User: The target is ferrous iron transport protein A from Williamsia.

Target sequence: MSITTDRLRSRAVADHEVTIGEVAVSDLPLGTSAVVSRLCADADPSAARRFFDLGFAPGAEVVAVRRAPMRGPVVVRVAGYEIALRRRQADCIKVIAAA

Starting nanobody (VHH): QVQLVESGGGLVQAGDSLRLSCAASGRISPIAMMGWFRQALGKEREFVAVIFWRVSIAYYTDSVKGRFTISRDNAKNTVYLQMNSLKPEDTAVYYCARIEFQGYLKVTRSDDYAYWGQGTQVTVSS

In silico complex, binder last:
């Protein structure tokens, strides 16, 4: 089942409603602001704690700044600084974003 | 336990400005959104604007873009709606509302909002 695809299809339809969904920060379009909703702690609680301490707390603003070529790391701005995230790390930071 | 109290409504002339306030009691989740709906006589309640509680990311219905600005003051637990260039069609009861993010939602749907104020009347004469 593809809940994420359904959200994206709603956003892409000629629909005047504003749809909000949770996506991984790795999928956030460049230049877009979003709000951290949660971190994936179940696979690696220590990594989740480290990112929480770096500023990825629920409610924090995150901006996707740039992406390295060839689908490389994603650079984001959070808590007043920029940090490069490998895709695996970025996949575990969930953010709330809209069309 | 959550209470929302609107204020700032009134009777104004077309072209005037008004600022609505919505004071919230209690703690507000970092991922909550607060916003405004309005209901004109004989019409269904319609979305006006919504803002995230912790960040200045906001959404507006098309008919108010460029004229209305939503903002918040976290220290006062208050959300504002600055309404400029008011038109007679903006006449309505304005309701403050709050929603907690739940993974996927359409912020324009009133049915998804759990907390509502009592409303404040805005009347714009021609």
């Amino acid at each position: 089942m593809s809940i994420t695809t359904d959200r994206l299809r709603s956003r892409a339809v000629a629909d005047h409603e504003v749809t909000i969904g949770e996506v991984a920060v790795s999928d956030l379009p460049l230049g877009t602001s979003a709000v951290v909703s949660r971190l994936c702690a179940d696979a690696d609680p220590s990594a989740a704690r480290r990112f929480f301490d770096l500023g990825f707390a629920p409610g924090a603003e995150v901006v996707a700044v740039r992406r390295a070529p060839m689908r490389g790391p994603v650079v984001v701005r959070v808590a007043g600084y920029e940090i490069a995230l490998r895709r695996r790390q970025a996949d575990c930071i969930k953010v709330i974003a809209a069309a | 336990q959550v209470q929302l109290v609107e204020s700032g409504g009134g009777l104004v002339q077309a072209g005037d400005s008004l600022r609505l306030s919505c004071a919230a009691s209690g703690r507000i989740s970092p991922i909550a959104m607060m916003g405004w709906f309005r209901q004109a006589l004989g019409k269904e309640r319609e979305f006006v604007a919504v803002i995230f509680w912790r960040v200045s990311i906001a959404y507006y219905t098309d008919s108010v873009k460029g004229r209305f600005t939503i903002s918040r003051d976290n220290a006062k637990n208050t959300v504002y709606l600055q309404m400029n260039s008011l038109k007679p069609e903006d006449t309505a009861v304005y309701y403050c509302a709050r929603i907690e993010f739940q993974g996927y939602l359409k912020v324009t749907r009133s049915d998804d909002y759990a907390y509502w104020g009592q409303g404040t009347q805005v009347t714009v004469s021609s």

Reply: The structures and binding effects here are all model predictions, so experiments might show something different.

User: Numbering sequentially along each chain, what does I57P+Y104F do to the nanobody?

Reply: It is predicted to destabilize the complex greatly, so the starting design remains the reference, the best design so far. There, binder I57 in CDR2 rests against target S33 and A34, and Y104 in CDR3 against target T19. The mutant cannot be placed reliably. Proline may distort the CDR2 backbone, but its effect cannot be separated from the loss of the tyrosine hydroxyl.

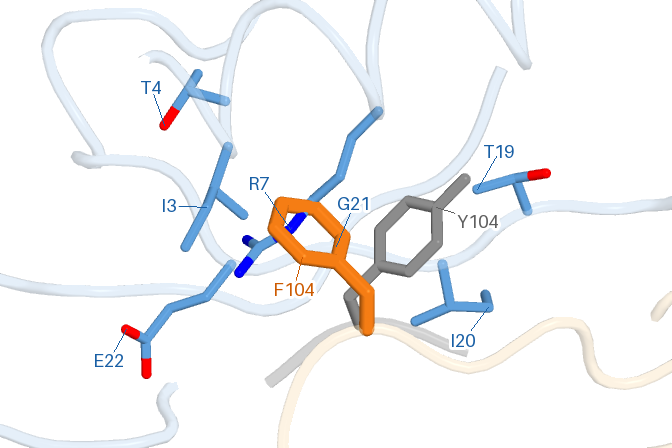
Y104F overlaid on the reference pose near target T19, I20 and E22, with the old side chain gray, the new one orange and target residues blue. Each close-up shows one of several predicted models, with close polar atoms joined by dashes; the text counts only contacts that most of the models share.

User: What about I31Y+Y104L?

Reply: Strong destabilization is predicted. Binder I31 in CDR1 normally touches target P58 and I96, a nonpolar patch where tyrosine may be too bulky. That is only an inference, because the mutant has no dependable pose and also loses the ring beside target T19.

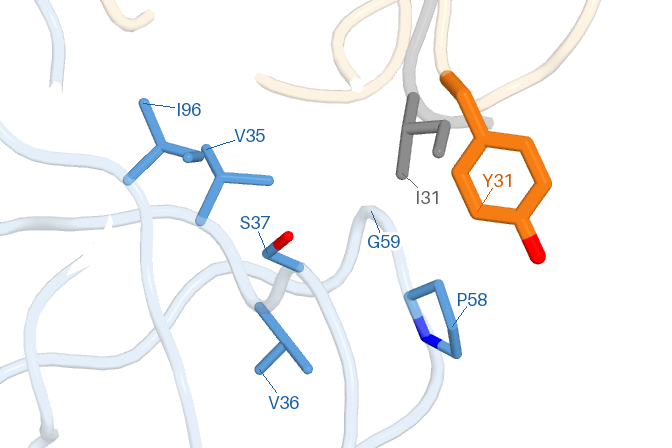
I31Y near target V35, S37, P58 and I96.

User: How does P30N+I57M+K106Y fare?

Reply: This mutant is also predicted to destabilize the complex severely. In the reference, binder P30 grazes target P58 and G59, I57 meets target S33 and A34, and K106 forms a salt bridge with target E17. Tyrosine cannot replace that charge pairing, though with three changes and an uncertain pose the cause stays open.

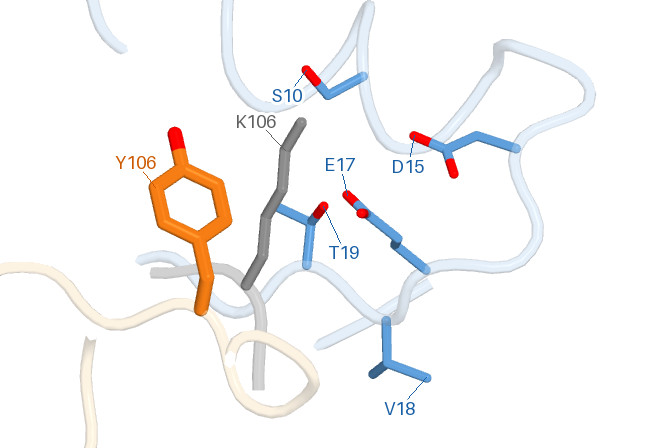
K106Y overlaid on the reference pose near target D15, E17 and T19.

User: And G103D+V107K?

Reply: The pair is predicted to destabilize the complex. Binder G103 and V107 make backbone-to-backbone hydrogen bonds with target E22 and V18, respectively, and the valine nestles against target V18 and I20. No trustworthy pose emerges for the mutant. Plausibly, aspartate is unwelcome near the acidic target E22, or lysine suits the hydrophobic patch poorly.

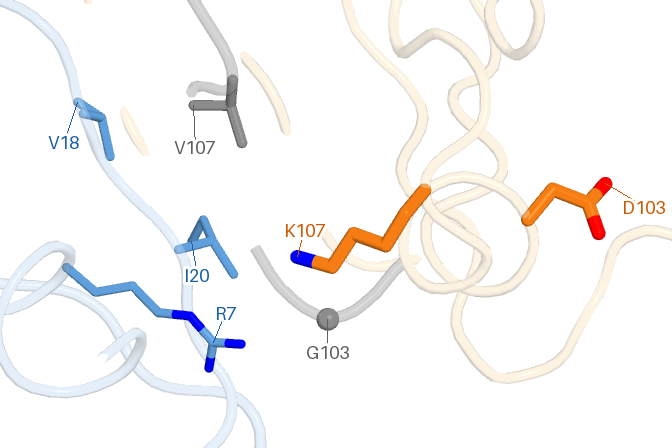
G103D+V107K overlaid on the reference pose with target R7, V18 and I20.

User: What happens with R54S+L105I?

Reply: It is predicted to stabilize the complex and becomes the reference. Binder R54 only brushes target G59, whereas S54 sits against it, perhaps because a small side chain approaches more easily. Binder I105 keeps leucine's packing and backbone hydrogen bond with target I20, while T108 loses contact with target E17 and V18. Neither change can be credited alone.

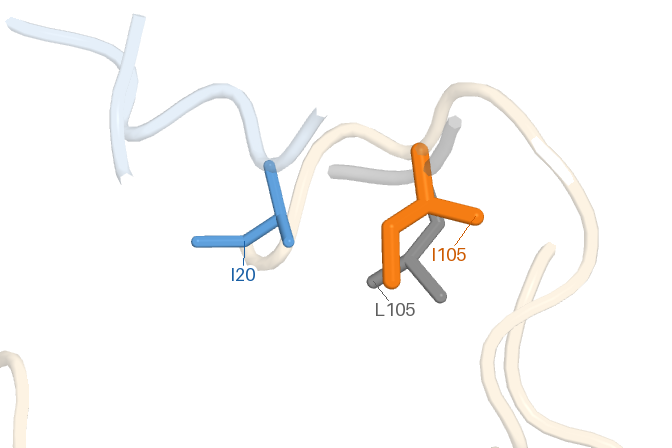
L105I beside target I20.

User: From there, what does Y104K+I105M+A114D do?

Reply: Further stabilization is predicted, and all three changes carry into the new reference. Binder K104 still lies against target T19, M105 retains the packing and backbone bond with target I20, and position 114 has no steady target contact before or after. The gains appear elsewhere: binder framework residue D62 hydrogen-bonds to target H16, and binder T108 touches target E17 again and bonds to the backbone of target V18. Flexible, unbranched methionine may help CDR3 settle along this strand.

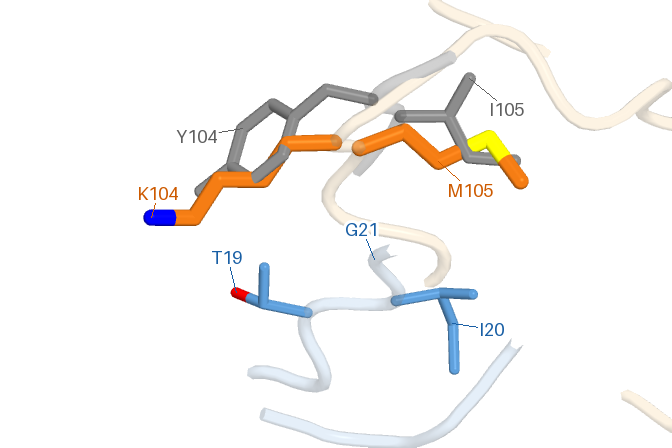
Y104K+I105M with target T19, I20 and G21.

User: What if K104Y+M105L restores the starting residues there?

Reply: That is predicted to destabilize the complex, so K104 and M105 stay. Binder Y104 still touches target T19, but L105 keeps only its backbone bond to target I20, without the packing. Binder T108 loses its bond to target V18, although I31 gains contact with target S37. This suggests that lysine, methionine or both matter, apart from any effect of D114.

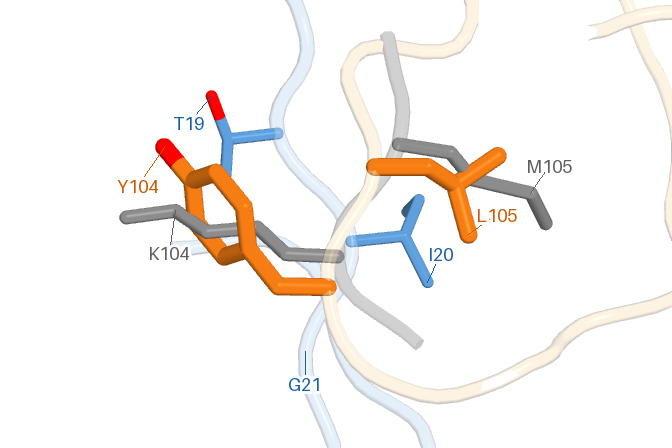
K104Y+M105L with target T19, I20 and G21.

User: And S54R+M105L?

Reply: Here too the complex is predicted to be destabilized. Binder R54 touches target G59 as serine does, L105 keeps both interactions with target I20, and I57 gains contact with target A34. However, the bond from binder T108 to target V18 disappears again. The shared M105L is a reasonable suspect, though neither mutant isolates it.

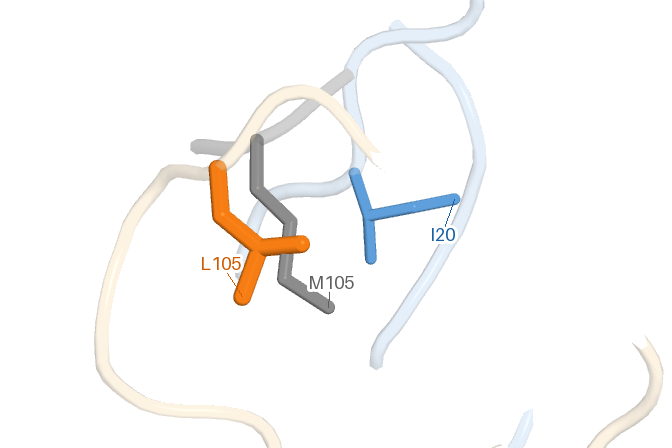
M105L beside target I20.

User: What comes of Y59F+F101V+T108H?

Reply: Predicted stability is about unchanged, and the reference stays. Binder F59 keeps tyrosine's contacts with target V18, I20 and A98 and adds D15. The smaller binder V101 holds target I20 and I96 but no longer reaches G21 and E22. Binder H108 leaves target E17 and V18 to touch target H16 and bond to its backbone, while binder D62 loses its hold on that histidine. Target D15 gains a backbone hydrogen bond from binder Y60 and a salt bridge with binder K65. Gains and losses may cancel.

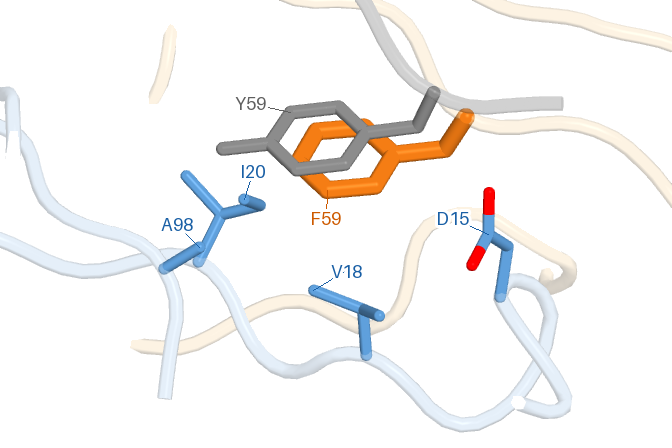
Y59F among target D15, V18, I20 and A98.

User: How about I31R+F101L?

Reply: A large destabilization is predicted, with no reliable placement of the mutant. In the reference, binder I31 touches target P58, F101 spans target I20, G21 and E22, and both meet target I96. Adding a charge and removing an aromatic ring could disrupt this shared hydrophobic patch.

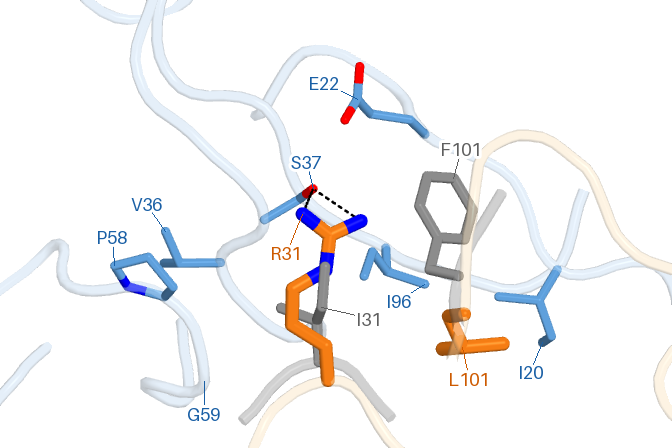
I31R+F101L with target I20, E22, P58 and I96.

User: What does S54N+I57G+F101L give?

Reply: It is predicted to destabilize the complex sharply. Binder N54 trades packing against target G59 for a hydrogen bond to its backbone, G57 loses target S33, and L101 keeps only target I20 and I96. Binder P30 gains target G59, but I31 and F52 both lose target I96. Valine at 101 has the same reduced contacts in a neutral mutant, so the wider loss of packing may matter more here.

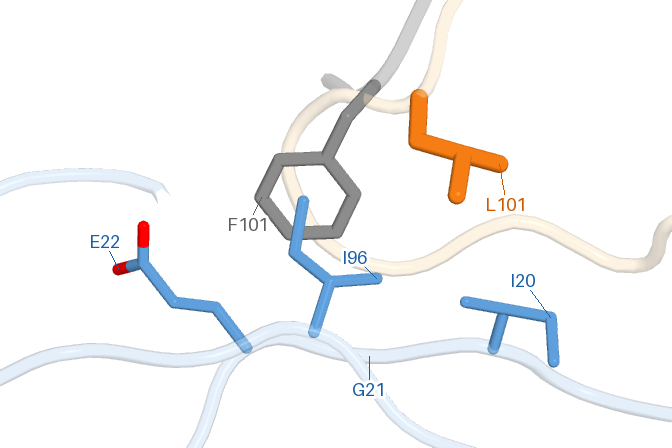
F101L with target I20, G21, E22 and I96.

User: And S54L+Y59H?

Reply: These changes are predicted to destabilize the complex. Binder L54 still meets target G59, but H59 touches only target V18, giving up I20 and A98. Binder D62 also loses its interactions with target H16. The smaller, more polar histidine probably covers this nonpolar surface less well than tyrosine or phenylalanine.

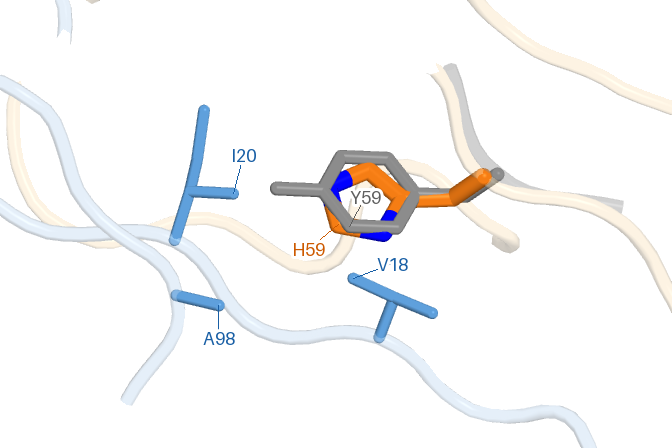
Y59H near target V18, I20 and A98.

User: What is the effect of M33L+D112E?

Reply: The mutant is predicted to stabilize the complex and becomes the reference. Binder M33 in CDR1 hardly reaches target I20, whereas L33 packs against it. Binder position 112 makes no lasting target contact with either acid. Branched leucine may fill out the hydrophobic cluster around target I20, although a contribution from D112E cannot be excluded.

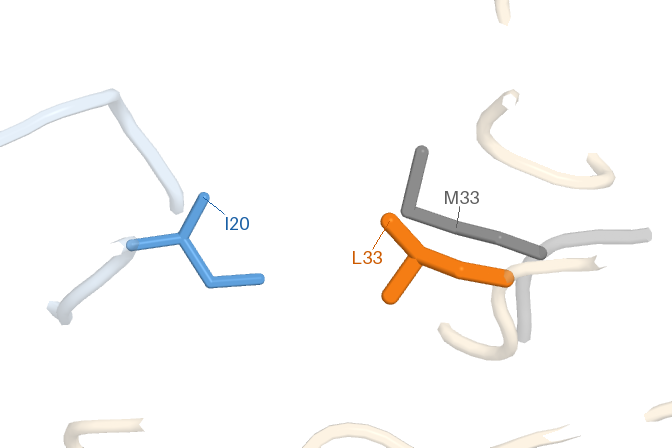
M33L beside target I20.

User: On that background, what about S54Y+Y59V+F101L?

Reply: The complex is predicted to be heavily destabilized, and the mutant's pose is unresolved. A large ring replaces binder S54 beside target G59. Meanwhile, the binder loses the Y59 ring over target V18 and A98 and the F101 ring over target I20, G21, E22 and I96. Crowding, lost coverage or both could be responsible.

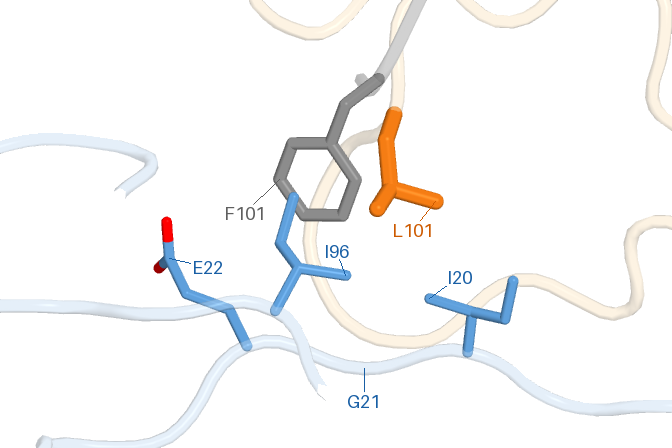
F101L near target I20, G21, E22 and I96.

User: How does I31L+F52L compare?

Reply: It is predicted to destabilize the complex greatly. Binder L31 touches target S37 in place of P58 and I96, and L52 keeps target V35 and I96 but loses I20. Binder L33 and M105 also stop packing against target I20. A new bond from binder S54 to the target G59 backbone and a contact between binder I57 and target A98 apparently cannot compensate. Shape seems to matter here as well as hydrophobicity.

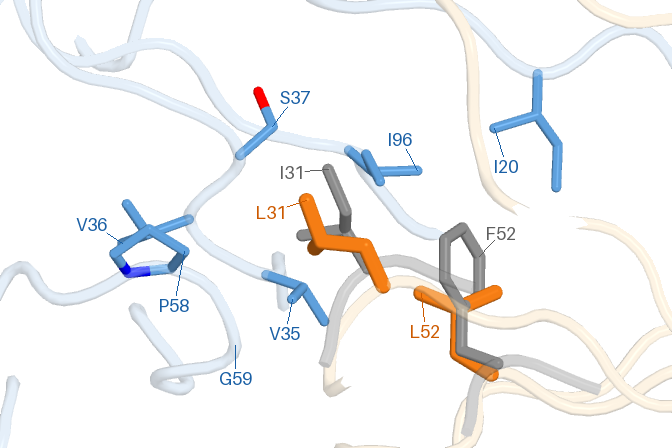
I31L+F52L with target I20, V35, S37, P58 and I96.

User: What about I57Y+M105L?

Reply: Severe destabilization is predicted. Binder I57 lies against target S33 and A34, but Y57 finds no steady contact, perhaps because its ring does not fit there. Binder L105 preserves the packing and backbone bond with target I20, yet T108 again loses its bond to target V18. Both changes may contribute.

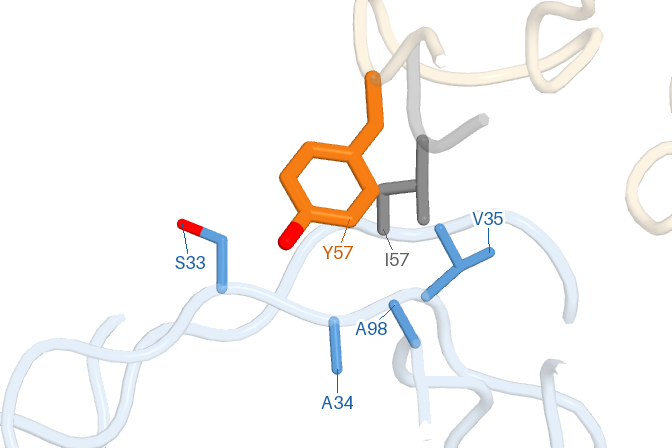
I57Y near target S33, A34, V35 and A98.

User: And M34L+K104R?

Reply: It is predicted to leave stability essentially the same, so neither change is kept. Binder position 34 has no persistent target contact with either residue, and R104 lies against target T19 as lysine does. Either long, basic side chain appears acceptable there.

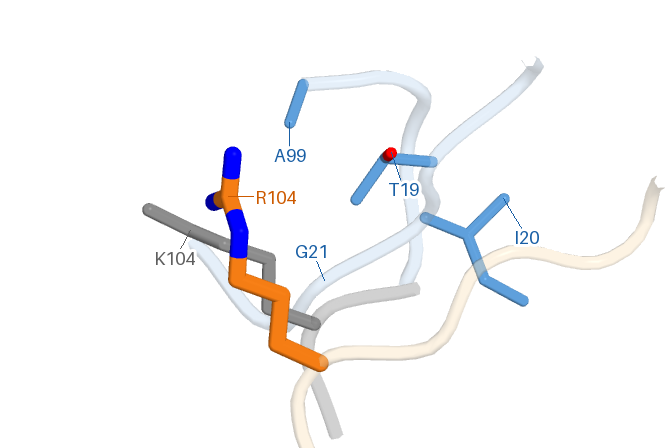
K104R with target T19, I20, G21 and A99.

User: Which design is best overall?

Reply: It is the one carrying M33L+R54S+Y104K+L105M+D112E+A114D. Together these changes are predicted to stabilize the complex greatly relative to the start, and the interface is modelled with confidence.

Its sequence: QVQLVESGGGLVQAGDSLRLSCAASGRISPIALMGWFRQALGKEREFVAVIFWSVSIAYYTDSVKGRFTISRDNAKNTVYLQMNSLKPEDTAVYYCARIEFQGKMKVTRSDEYDYWGQGTQVTVSS

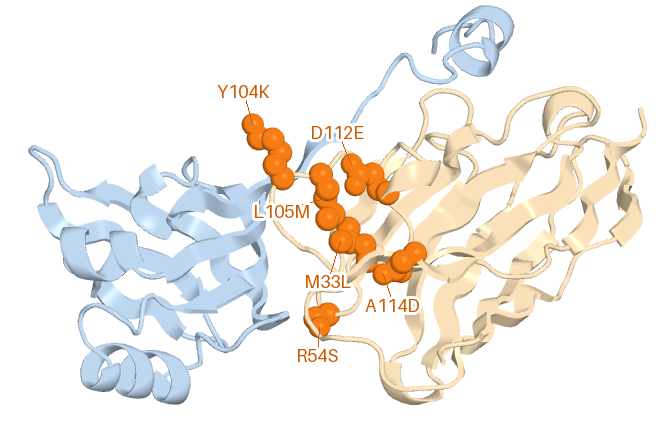
The whole final complex, with the target pale blue, the binder pale orange and the side chains that differ from the start as orange spheres.

User: So what does this target want from a binder?

Reply: The predictions favor a closely fitted hydrophobic cover over target V18, I20, V35 and I96. On the binder, that means aliphatic I31, L33 and V107, aromatic F52 and F101, and tyrosine or possibly phenylalanine at 59, with I57 against target S33 and A34.

They also favor a CDR3 running along the target strand, with backbone bonds from binder M105 and V107 to target I20 and V18. Binder T108 adds a bond to target V18, and positively charged K106 pairs with target E17. Small serine at binder position 54 and lysine or arginine at 104 accompany the best predicted binding.

The predictions disfavor mutants that replace binder I31 or I57, shrink F52, put histidine or valine at 59, add charge at 103 and 107, or remove it at 106. Leucine at 101 or a return to leucine at 105 also recurs in mutants predicted to destabilize the complex, although valine at 101 is tolerated alongside new contacts elsewhere. Since every mutant combines changes, these preferences for individual positions remain inferences.